A nanobody against a Merismopedia glauca nuclease

A leucine on a loop, lying beside a helical patch of alanines and a valine, marks this site on the nuclease from Merismopedia glauca CCAP 1448/3. The binder is a 112-residue nanobody (VHH). All structures and outcomes described here are predictions from a structural model, and none has been checked by measurement.

Target sequence: MNRKNAFYPFLFPVNFLANWASTLFSTVAVVTLIAPQATGQTQLLELSCPEQQKLLTQAAIGLEYPSESDYPLSYFRFSQIGSFPTASTFAYLVRSREPAIQINAEEFFQKATRIYPGMSQQQILTAKRFKVLEAALKANYTQLTIYRIGTVEVYIYIAGINSCGLTGLQTVEIET

Starting binder: EVQLVESGGGLVQAGGSLRLSCVASGIDDPLLFMAWYRQPPGNERDWVATIFFGIKLYADSVKGRFTVSRDNAKNTLYLQMNSLEPEDTATYYCWDPLNGIWGQGTLVTVSS

Computed backbone of the complex, before any changes:
């Protein structure tokens, strides 16, 4: 019996045919109806906590946050924190009495990844590295926020919540 | 415009091997951050493997059996799948997190 013929007439890929197949729904196999929930949506990596740290640490190697004095980014973890604290509560968690605010992570990365005419090659490479960092963070968290603590030495925490707790990357911005 | 096209799927018996390819077009930079996902029949899309700079990460269910790799000269991501099991039956997708782009998938069927 020649049952090893591997040539199945393949249904169209669900993601590509969503716009086409919506009018021809009767030809779609039951299996293909499950794919729509994955279309265009971020799927998280299912990393262990050491693997998450390894990925985020790699994203930060040789990357500095540009300000009056450039600082590297370092991994942080509060394993027992399961939801986003307020900015003042977060300052208490990191043992700071400095003023603290919380800012939108999308606005932060919009600024960090922006490229304009007149940037040096190093500035362009740094912006591209922050775009890779943003992609790595979004692959590990559904929601991100930024805590900023201090006024001259501003401690910046790029934070998310997942099964590893309140985790992310910390850096310093020098304001004068 | 970034586009991803998977190939190399097919019917294979348990214990067999397949190599999947994902050819990327419209990419100016190396394939720094790429992933493989799979969607078993009737189920959610699951993460399989990630390549990120020099790091390769795998879901527990495929560790030791699957290997992710890339050839930047060909803009191609690979998934070498060894010791295939019927539970590996799925549509396999490549994912570019940087551009937010999925491929259209390639079907792998593992018969017992």
């Amino acid at each position: 019996m020649n049952r090893k013929n591997a040539f199945y007439p393949f249904l169209f890929p669900v993601n590509f045919l969503a716009n086409w197949a919506s009018t021809l729904f009767s030809t779609v196999a039951v299996v293909t109806l499950i794919a729509p929930q994955a279309t265009g949506q971020t799927q998280l990596l299912e990393l262990s906590c050491p693997e998450q740290q390894k990925l985020l640490t790699q994203a930060a190697i040789g990357l500095e946050y540009p300000s009056e004095s450039d600082y590297p980014l370092s991994y942080f973890r509060f394993s027992q924190i399961g939801s986003f604290p307020t900015a003042s509560t977060f300052a208490y968690l990191v043992r700071s009495r400095e003023p603290a605010i919380q800012i939108n992570a999308e606005e932060f990365f919009q600024k960090a990844t922006r490229i304009y005419p007149g940037m040096s090659q190093q500035q362009i490479l740094t912006a591209k590295r922050f775009k890779v960092l943003e992609a790595a963070l979004k692959a590990n968290y559904t929601q991100l926020t930024i805590y900023r603590i201090g006024t001259v030495e501003v401690y910046i925490y790029i934070a998310g919540i997942n099964s590893c707790g309140l985790t992310g990357l910390q850096t310093v911005e020098i304001e004068t | 415009e970034v586009q991803l096209v998977e190939s190399g799927g097919g019917l294979v018996q348990a214990g067999g091997s397949l190599r999947l390819s994902c050819v990327a077009s419209g990419i100016d930079d190396p394939l720094l951050f790429m992933a493989w996902y799979r969607q078993p029949p009737g189920n959610e899309r699951d993460w399989v493997a990630t390549i990120f700079f020099g790091i390769k990460l795998y879901a527990d269910s495929v560790k030791g059996r699957f290997t992710v790799s890339r050839d930047n000269a060909k803009n191609t991501l690979y998934l070498q799948m060894n010791s295939l099991e019927p539970e590996d039956t799925a549509t396999y997708y490549c994912w570019d997190p940087l551009n937010g782009i999925w491929g259209q998938g390639t079907l792998v069927t593992v018969s017992s």

Numbering is sequential along each chain, with no antibody scheme. At the start, binder Phe33 in CDR1 bridges that loop leucine, target Leu45, and target Ala135, Ala136 and Ala139. CDR2 lies along the helix bearing target Glu51 to Ala59, while framework residues meet the loop from target Gln43 to Leu47. Each design is made from, and compared with, the best one so far, called the parent sequence. Substitutions always refer to the binder.

1. Phe52Tyr and Leu98Trp enlarge two side chains. Phe52 in CDR2 touches target Leu55, Gln58, Ala59, Val132 and Ala136, and Leu98 in CDR3 touches target Val132 and Ala135. With both substitutions, predicted affinity falls sharply. The model finds no reliable placement for the binder. A hydroxyl in a largely nonpolar hollow could be responsible, as could a bulky indole against the helix.

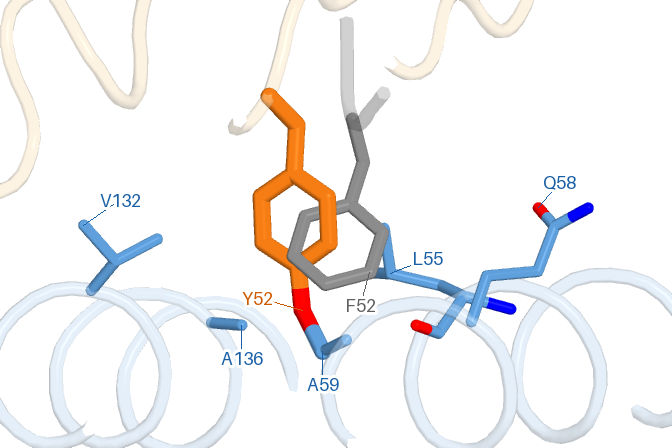
Phe52Tyr, with the old side chain in gray, the new one in orange, and target Leu55, Gln58, Ala59, Val132 and Ala136 in blue. The close-ups each come from a single predicted structure, whose polar contacts are dashed; the description keeps to bonds found in a majority of the models.

2. Phe52Pro and Phe53Gly remove neighboring CDR2 rings, the first lying between the target helices and the second against target Gln58 and Val132. The variant is predicted to bind far less strongly than the parent sequence. No dependable complex emerges. Much nonpolar surface is lost, and proline and glycine may also reshape the loop.

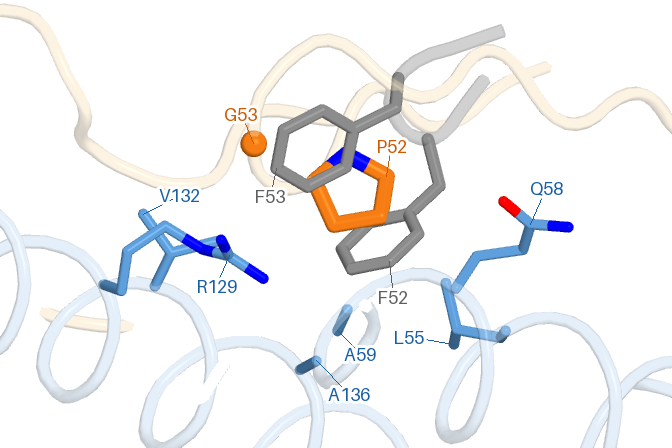
Phe52Pro and Phe53Gly with target Leu55, Gln58, Ala59, Arg129, Val132 and Ala136.

3. Ile55Tyr replaces a CDR2 residue resting on target Lys54, and Pro97Phe a CDR3 residue that grazes target Ala135. Looking at this pair, the computed verdict is unfavorable. Tyr55 keeps target Lys54 and hydrogen-bonds to Gln58, while Phe97 reaches target Gln41, Leu45 and Ala139. The binder shifts, bringing its Thr50 onto target Leu45. These added contacts do not explain the loss.

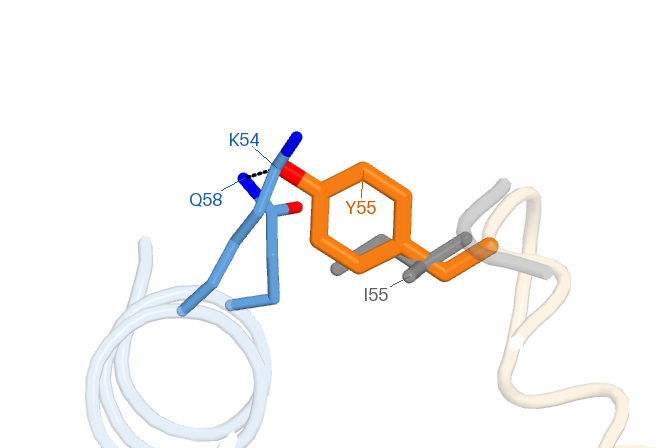
Ile55Tyr beside target Lys54 and Gln58.

4. Leu57Ile alters a CDR2 residue that meets target Leu47, Glu51 and Leu55, and Leu98Glu alters the contact with target Val132 and Ala135. After these substitutions, the binder is expected to bind much more loosely. Its position becomes uncertain. A carboxylate is plausibly costly against nonpolar residues, though the different branching of isoleucine may also contribute.

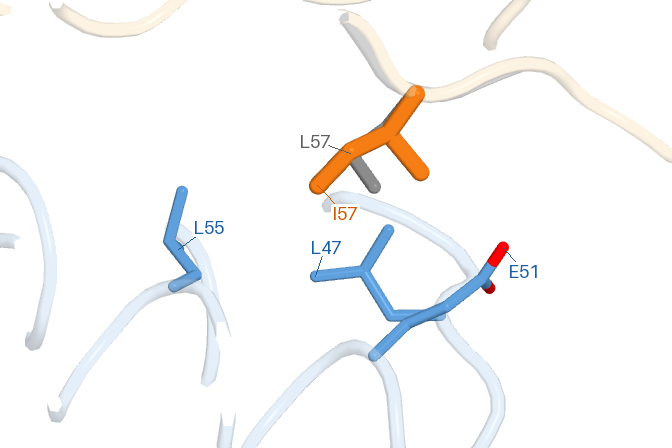
Leu57Ile, overlaid on the parent pose, with target Leu47, Glu51 and Leu55.

5. Phe52His changes the ring spanning both target helices, and Ile55Met changes the neighbor of target Lys54. It would seem that they leave modelled affinity far lower. The binder sits differently, with His52 touching only target Ala59 and Met55 on target Ile61. The more polar histidine may be a poor match for the hydrophobic surface that phenylalanine covers.

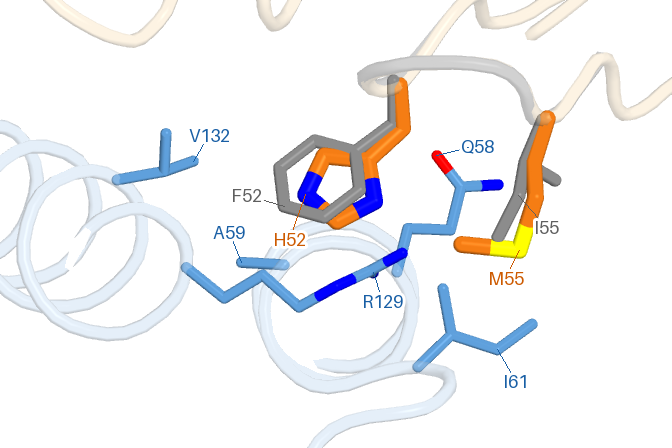
Phe52His and Ile55Met, with the parent overlaid on the new pose, near target Gln58, Ala59, Ile61 and Val132.

6. Phe33Arg replaces the ring on target Leu45 and the alanine patch, and Thr50Met lengthens a CDR2 residue in glancing contact with that leucine. In the model, the variant behaves as a severely compromised binder. It has no well-defined binding position. Leucine and alanine side chains offer a charge no partner, so arginine is a likely cause, although methionine could add crowding.

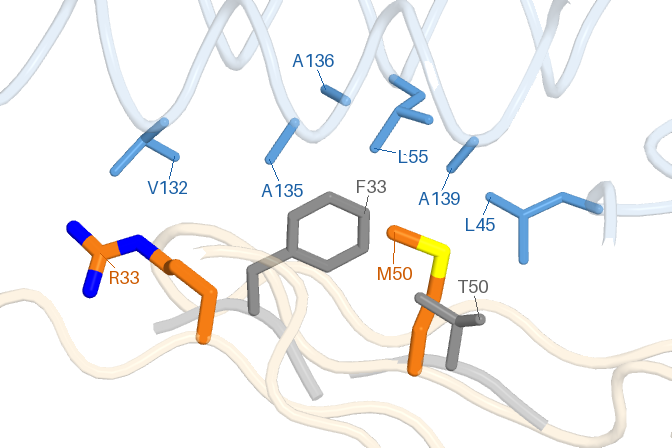
Phe33Arg and Thr50Met with target Leu45, Ala135, Ala136 and Ala139.

7. Phe33Asp puts an acid in place of the same ring, and Leu98Phe puts a ring in place of the leucine on target Val132 and Ala135. In that event, affinity is expected to drop steeply. The complex cannot be modelled with confidence. Aspartate presumably leaves the alanine patch uncovered and is costly to bury, and the share due to Phe98 cannot be separated.

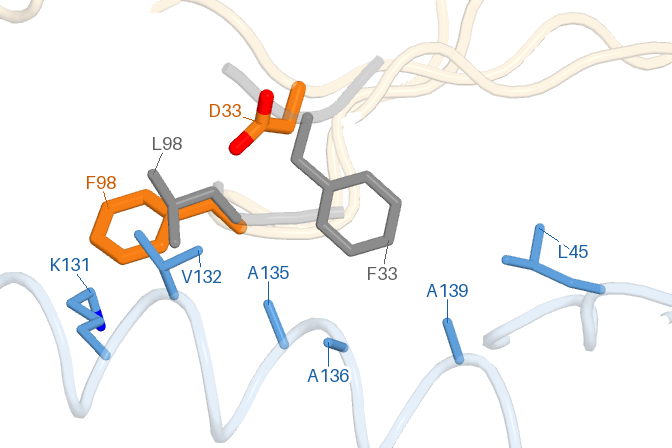
Phe33Asp and Leu98Phe, overlaid on the parent pose, with target Leu45, Val132, Ala135, Ala136 and Ala139.

8. Leu32Ile in CDR1 and Gly54Asp in CDR2 change residues with no consistent target contact. The variant is predicted to bind more strongly than the parent sequence. The binder shifts and Ile32 settles against target Val132, while Asp54 still has no steady partner. The new nonpolar contact may supply the gain, but an indirect effect of aspartate is also possible. Both substitutions are carried forward.

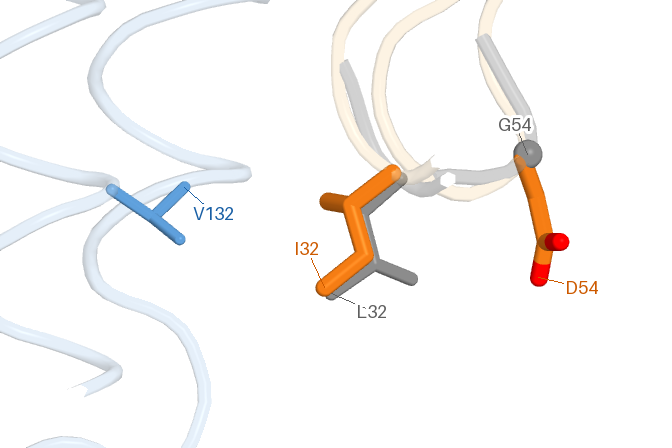
Leu32Ile and Gly54Asp with target Val132.

9. Phe33Tyr adds a hydroxyl to the ring on target Leu45 and the alanines, and Trp95Asn shrinks a CDR3 residue lying on target Thr42. Here the predicted verdict is unfavorable. The binder adopts a different orientation, in which Tyr33 retains only target Ala135 and Asn95 makes no lasting contact. The hydroxyl may fit the nonpolar patch badly, and losing the indole may matter too.

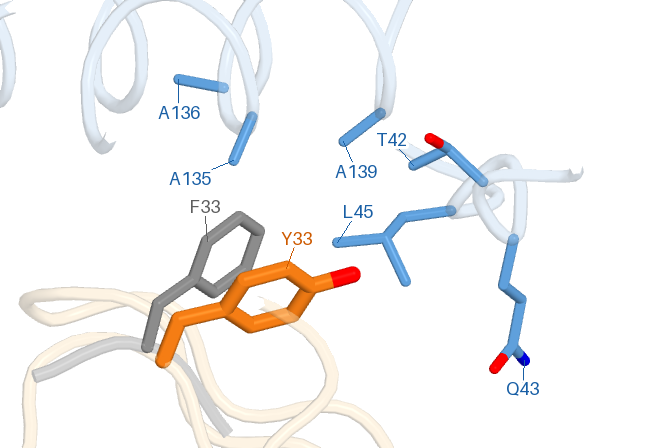
Phe33Tyr with target Leu45, Ala135, Ala136 and Ala139.

10. Phe52Pro removes the ring between the target helices, this time with Tyr58Met, at a CDR2 position that only brushes target Glu51. After both, the binder is predicted to bind far more loosely. No trustworthy placement is found. Proline is common to this design and design 2, which casts suspicion on it, although neither tests it alone.

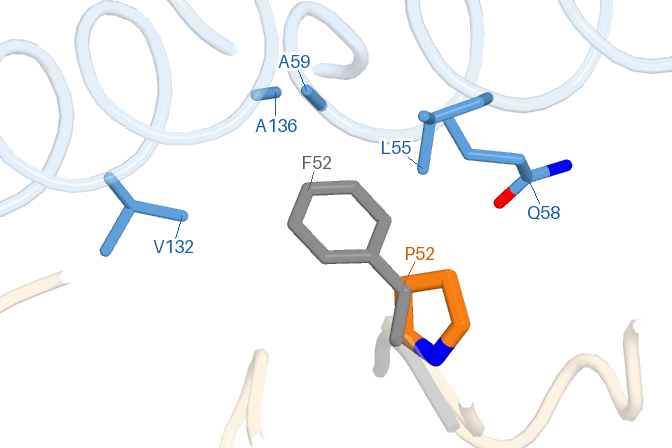
Phe52Pro with target Leu55, Gln58, Ala59, Val132 and Ala136.

11. Leu98Trp and Gly100Thr both lie in CDR3. Leu98 now touches target Lys131, Val132 and Ala135, whereas Gly100 has no regular contact. The pair would seem to leave predicted affinity much lower. The binding geometry is unresolved. As in design 1, tryptophan may be too large for this spot on the helix, and replacing glycine could also strain the loop.

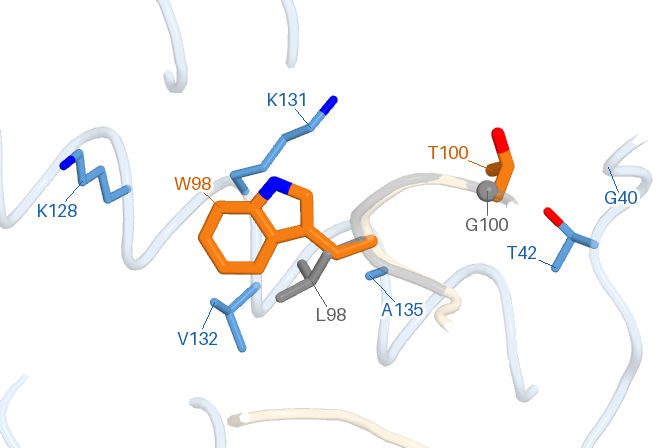
Leu98Trp and Gly100Thr, overlaid on the parent pose, with target Thr42, Lys131, Val132 and Ala135.

12. Phe52Leu and Ile55Leu place leucines in CDR2. Phe52 still spans both helices, and Ile55 touches target Lys54 and Leu55. The variant behaves as an improved binder in the model. With a shift in pose, Leu52 keeps target Leu55, Gln58 and Ala59 but gives up Val132 and Ala136, and binder Leu55 adds target Gln58. Leucine preserves hydrophobic character and perhaps lets CDR2 sit better along its helix. Both substitutions join the parent sequence.

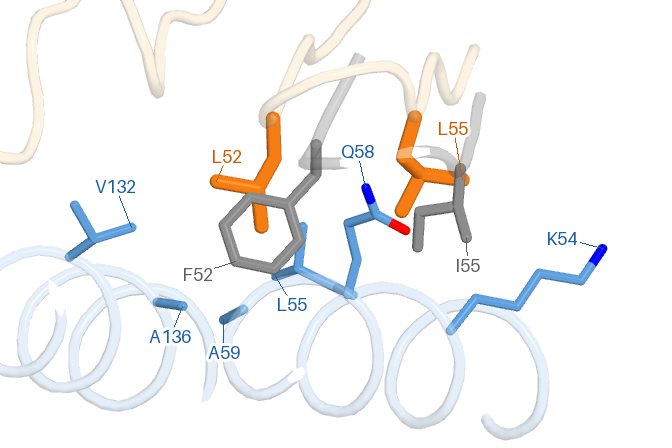
Phe52Leu and Ile55Leu with target Lys54, Leu55, Gln58, Ala59, Val132 and Ala136.

13. Leu52Thr shortens the side chain on target Leu55, Gln58 and Ala59, and Trp95Tyr changes a residue that now lacks a stable contact. Given these substitutions, computed affinity decreases greatly. Thr52 holds only target Leu55, and Tyr95 meets target Thr42. The binder shifts, and its framework Trp102 leaves target Gln43. Threonine is plausibly too small and polar to stand in for leucine.

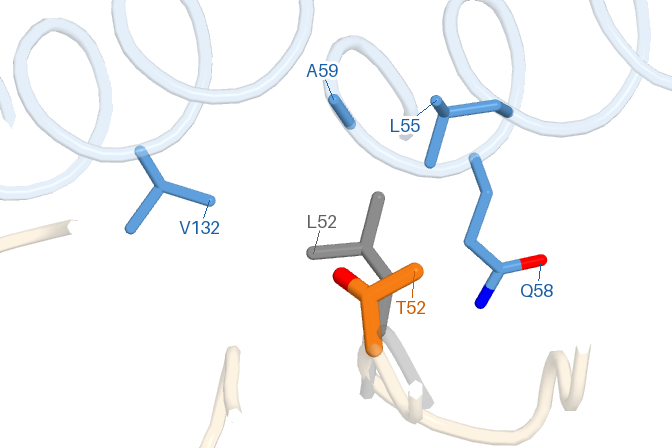
Leu52Thr with target Leu55, Gln58, Ala59 and Val132.

14. Ile32Trp enlarges a residue on target Val132, and Phe53Val trims one that now touches target Gln58, Arg129 and Val132. The variant is expected to bind less strongly than the parent sequence. Trp32 still meets target Val132, but Val53 reaches only target Gln58. This suggests that position 53 needs the reach of a ring to touch both helices, though tryptophan may carry its own cost.

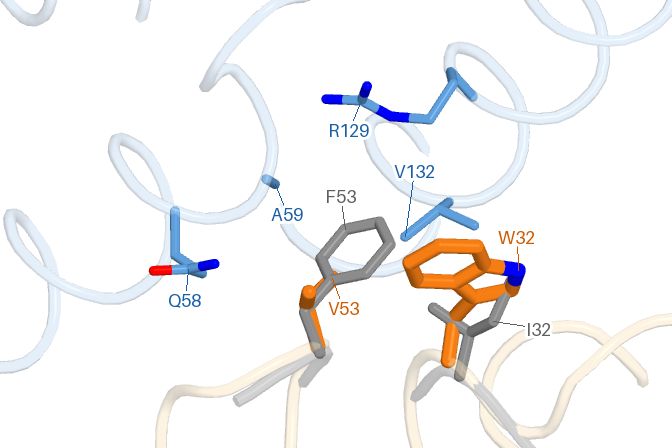
Phe53Val and Ile32Trp with target Gln58, Ala59, Arg129 and Val132.

15. Phe53Tyr adds a hydroxyl to the ring on target Gln58, Arg129 and Val132, and Leu98Val shortens the residue on target Lys131 and Val132. Looking at the two together, the computed verdict is favorable. Both positions keep their contacts, and Tyr53 gains a hydrogen bond to target Arg129. The hydroxyl may help because it finds a polar partner here, although the compact valine could share the credit. Both substitutions are kept.

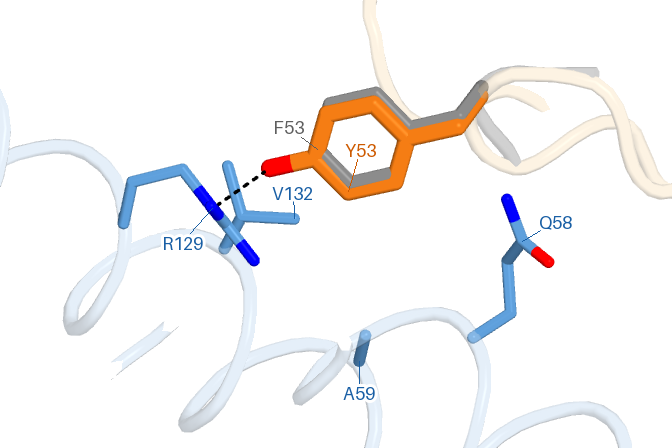
Phe53Tyr with target Gln58, Ala59, Arg129 and Val132.

16. Phe33Tyr modifies the ring on target Leu45 and the alanines, and Tyr53Glu replaces the ring that touches target Gln58 and Val132 and bonds to Arg129. After this pair, the binder is predicted to bind more loosely. Tyr33 trades target Leu45 and Ala139 for Val132, and Glu53 keeps only target Gln58. Elsewhere, binder Ile32 loses target Val132, binder Val98 loses target Lys131, and binder Tyr37 loses its hydrogen bond to the backbone of target Leu44. The two polar changes appear to loosen packing well beyond their own positions.

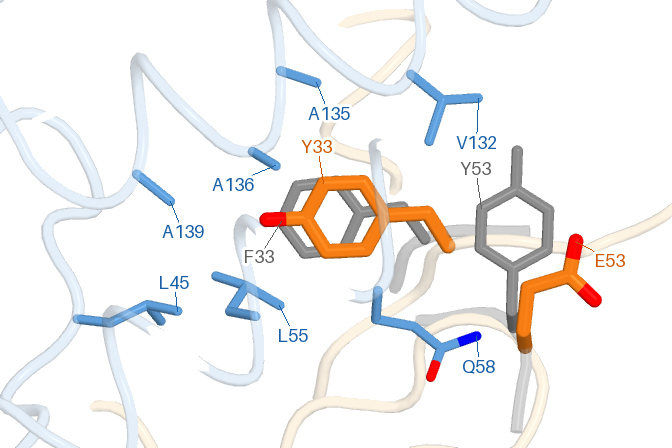
Phe33Tyr and Tyr53Glu with target Leu45, Gln58, Val132, Ala135, Ala136 and Ala139.

The best overall is design 15, which carries Leu32Ile, Phe52Leu, Phe53Tyr, Gly54Asp, Ile55Leu and Leu98Val. It is predicted to bind far better than the starting binder, and its interface is modelled with confidence.

Final binder: EVQLVESGGGLVQAGGSLRLSCVASGIDDPLIFMAWYRQPPGNERDWVATILYDLKLYADSVKGRFTVSRDNAKNTLYLQMNSLEPEDTATYYCWDPVNGIWGQGTLVTVSS

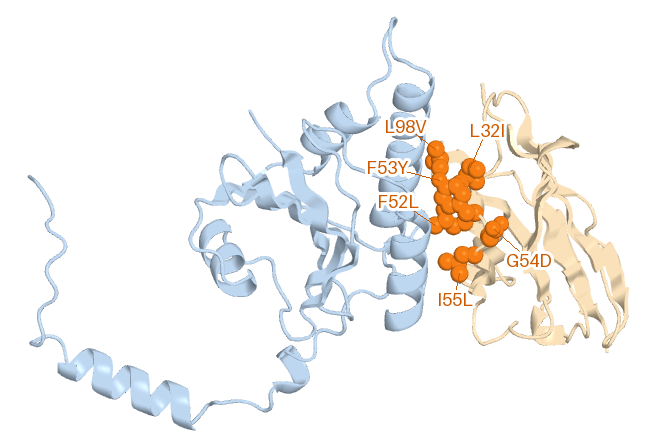
The final complex, with the target in pale blue, the binder in pale orange, and side chains that differ from the start as orange spheres.

The predictions favor a nonpolar center with polar partners around its edge, with the caution that every substitution is tested as part of a pair. On the binder, they favor phenylalanine at 33 over target Leu45 and the alanine patch, leucines at 52, 55 and 57 along the helix bearing target Leu55, and modest aliphatic residues at 32 and 98 beside target Val132. Position 53 suits an aromatic ring that reaches both helices, with tyrosine also bonding to target Arg129.

Several contacts in the final model are never varied. Binder Trp47 covers target Leu45 to Leu47, binder Tyr37 bonds to that loop's backbone, and binder Trp102 lies on target Gln43. Binder Asp29 and Lys63 form salt bridges with target Lys128 and Glu51, respectively.

The predictions disfavor designs with a charge or hydroxyl at binder position 33, proline or a polar group at 52, no ring at 53, a replacement for Trp95, or an aromatic or acidic residue at 98. Extra contacts alone do not ensure better predicted binding, and a match in size and polarity appears to matter more.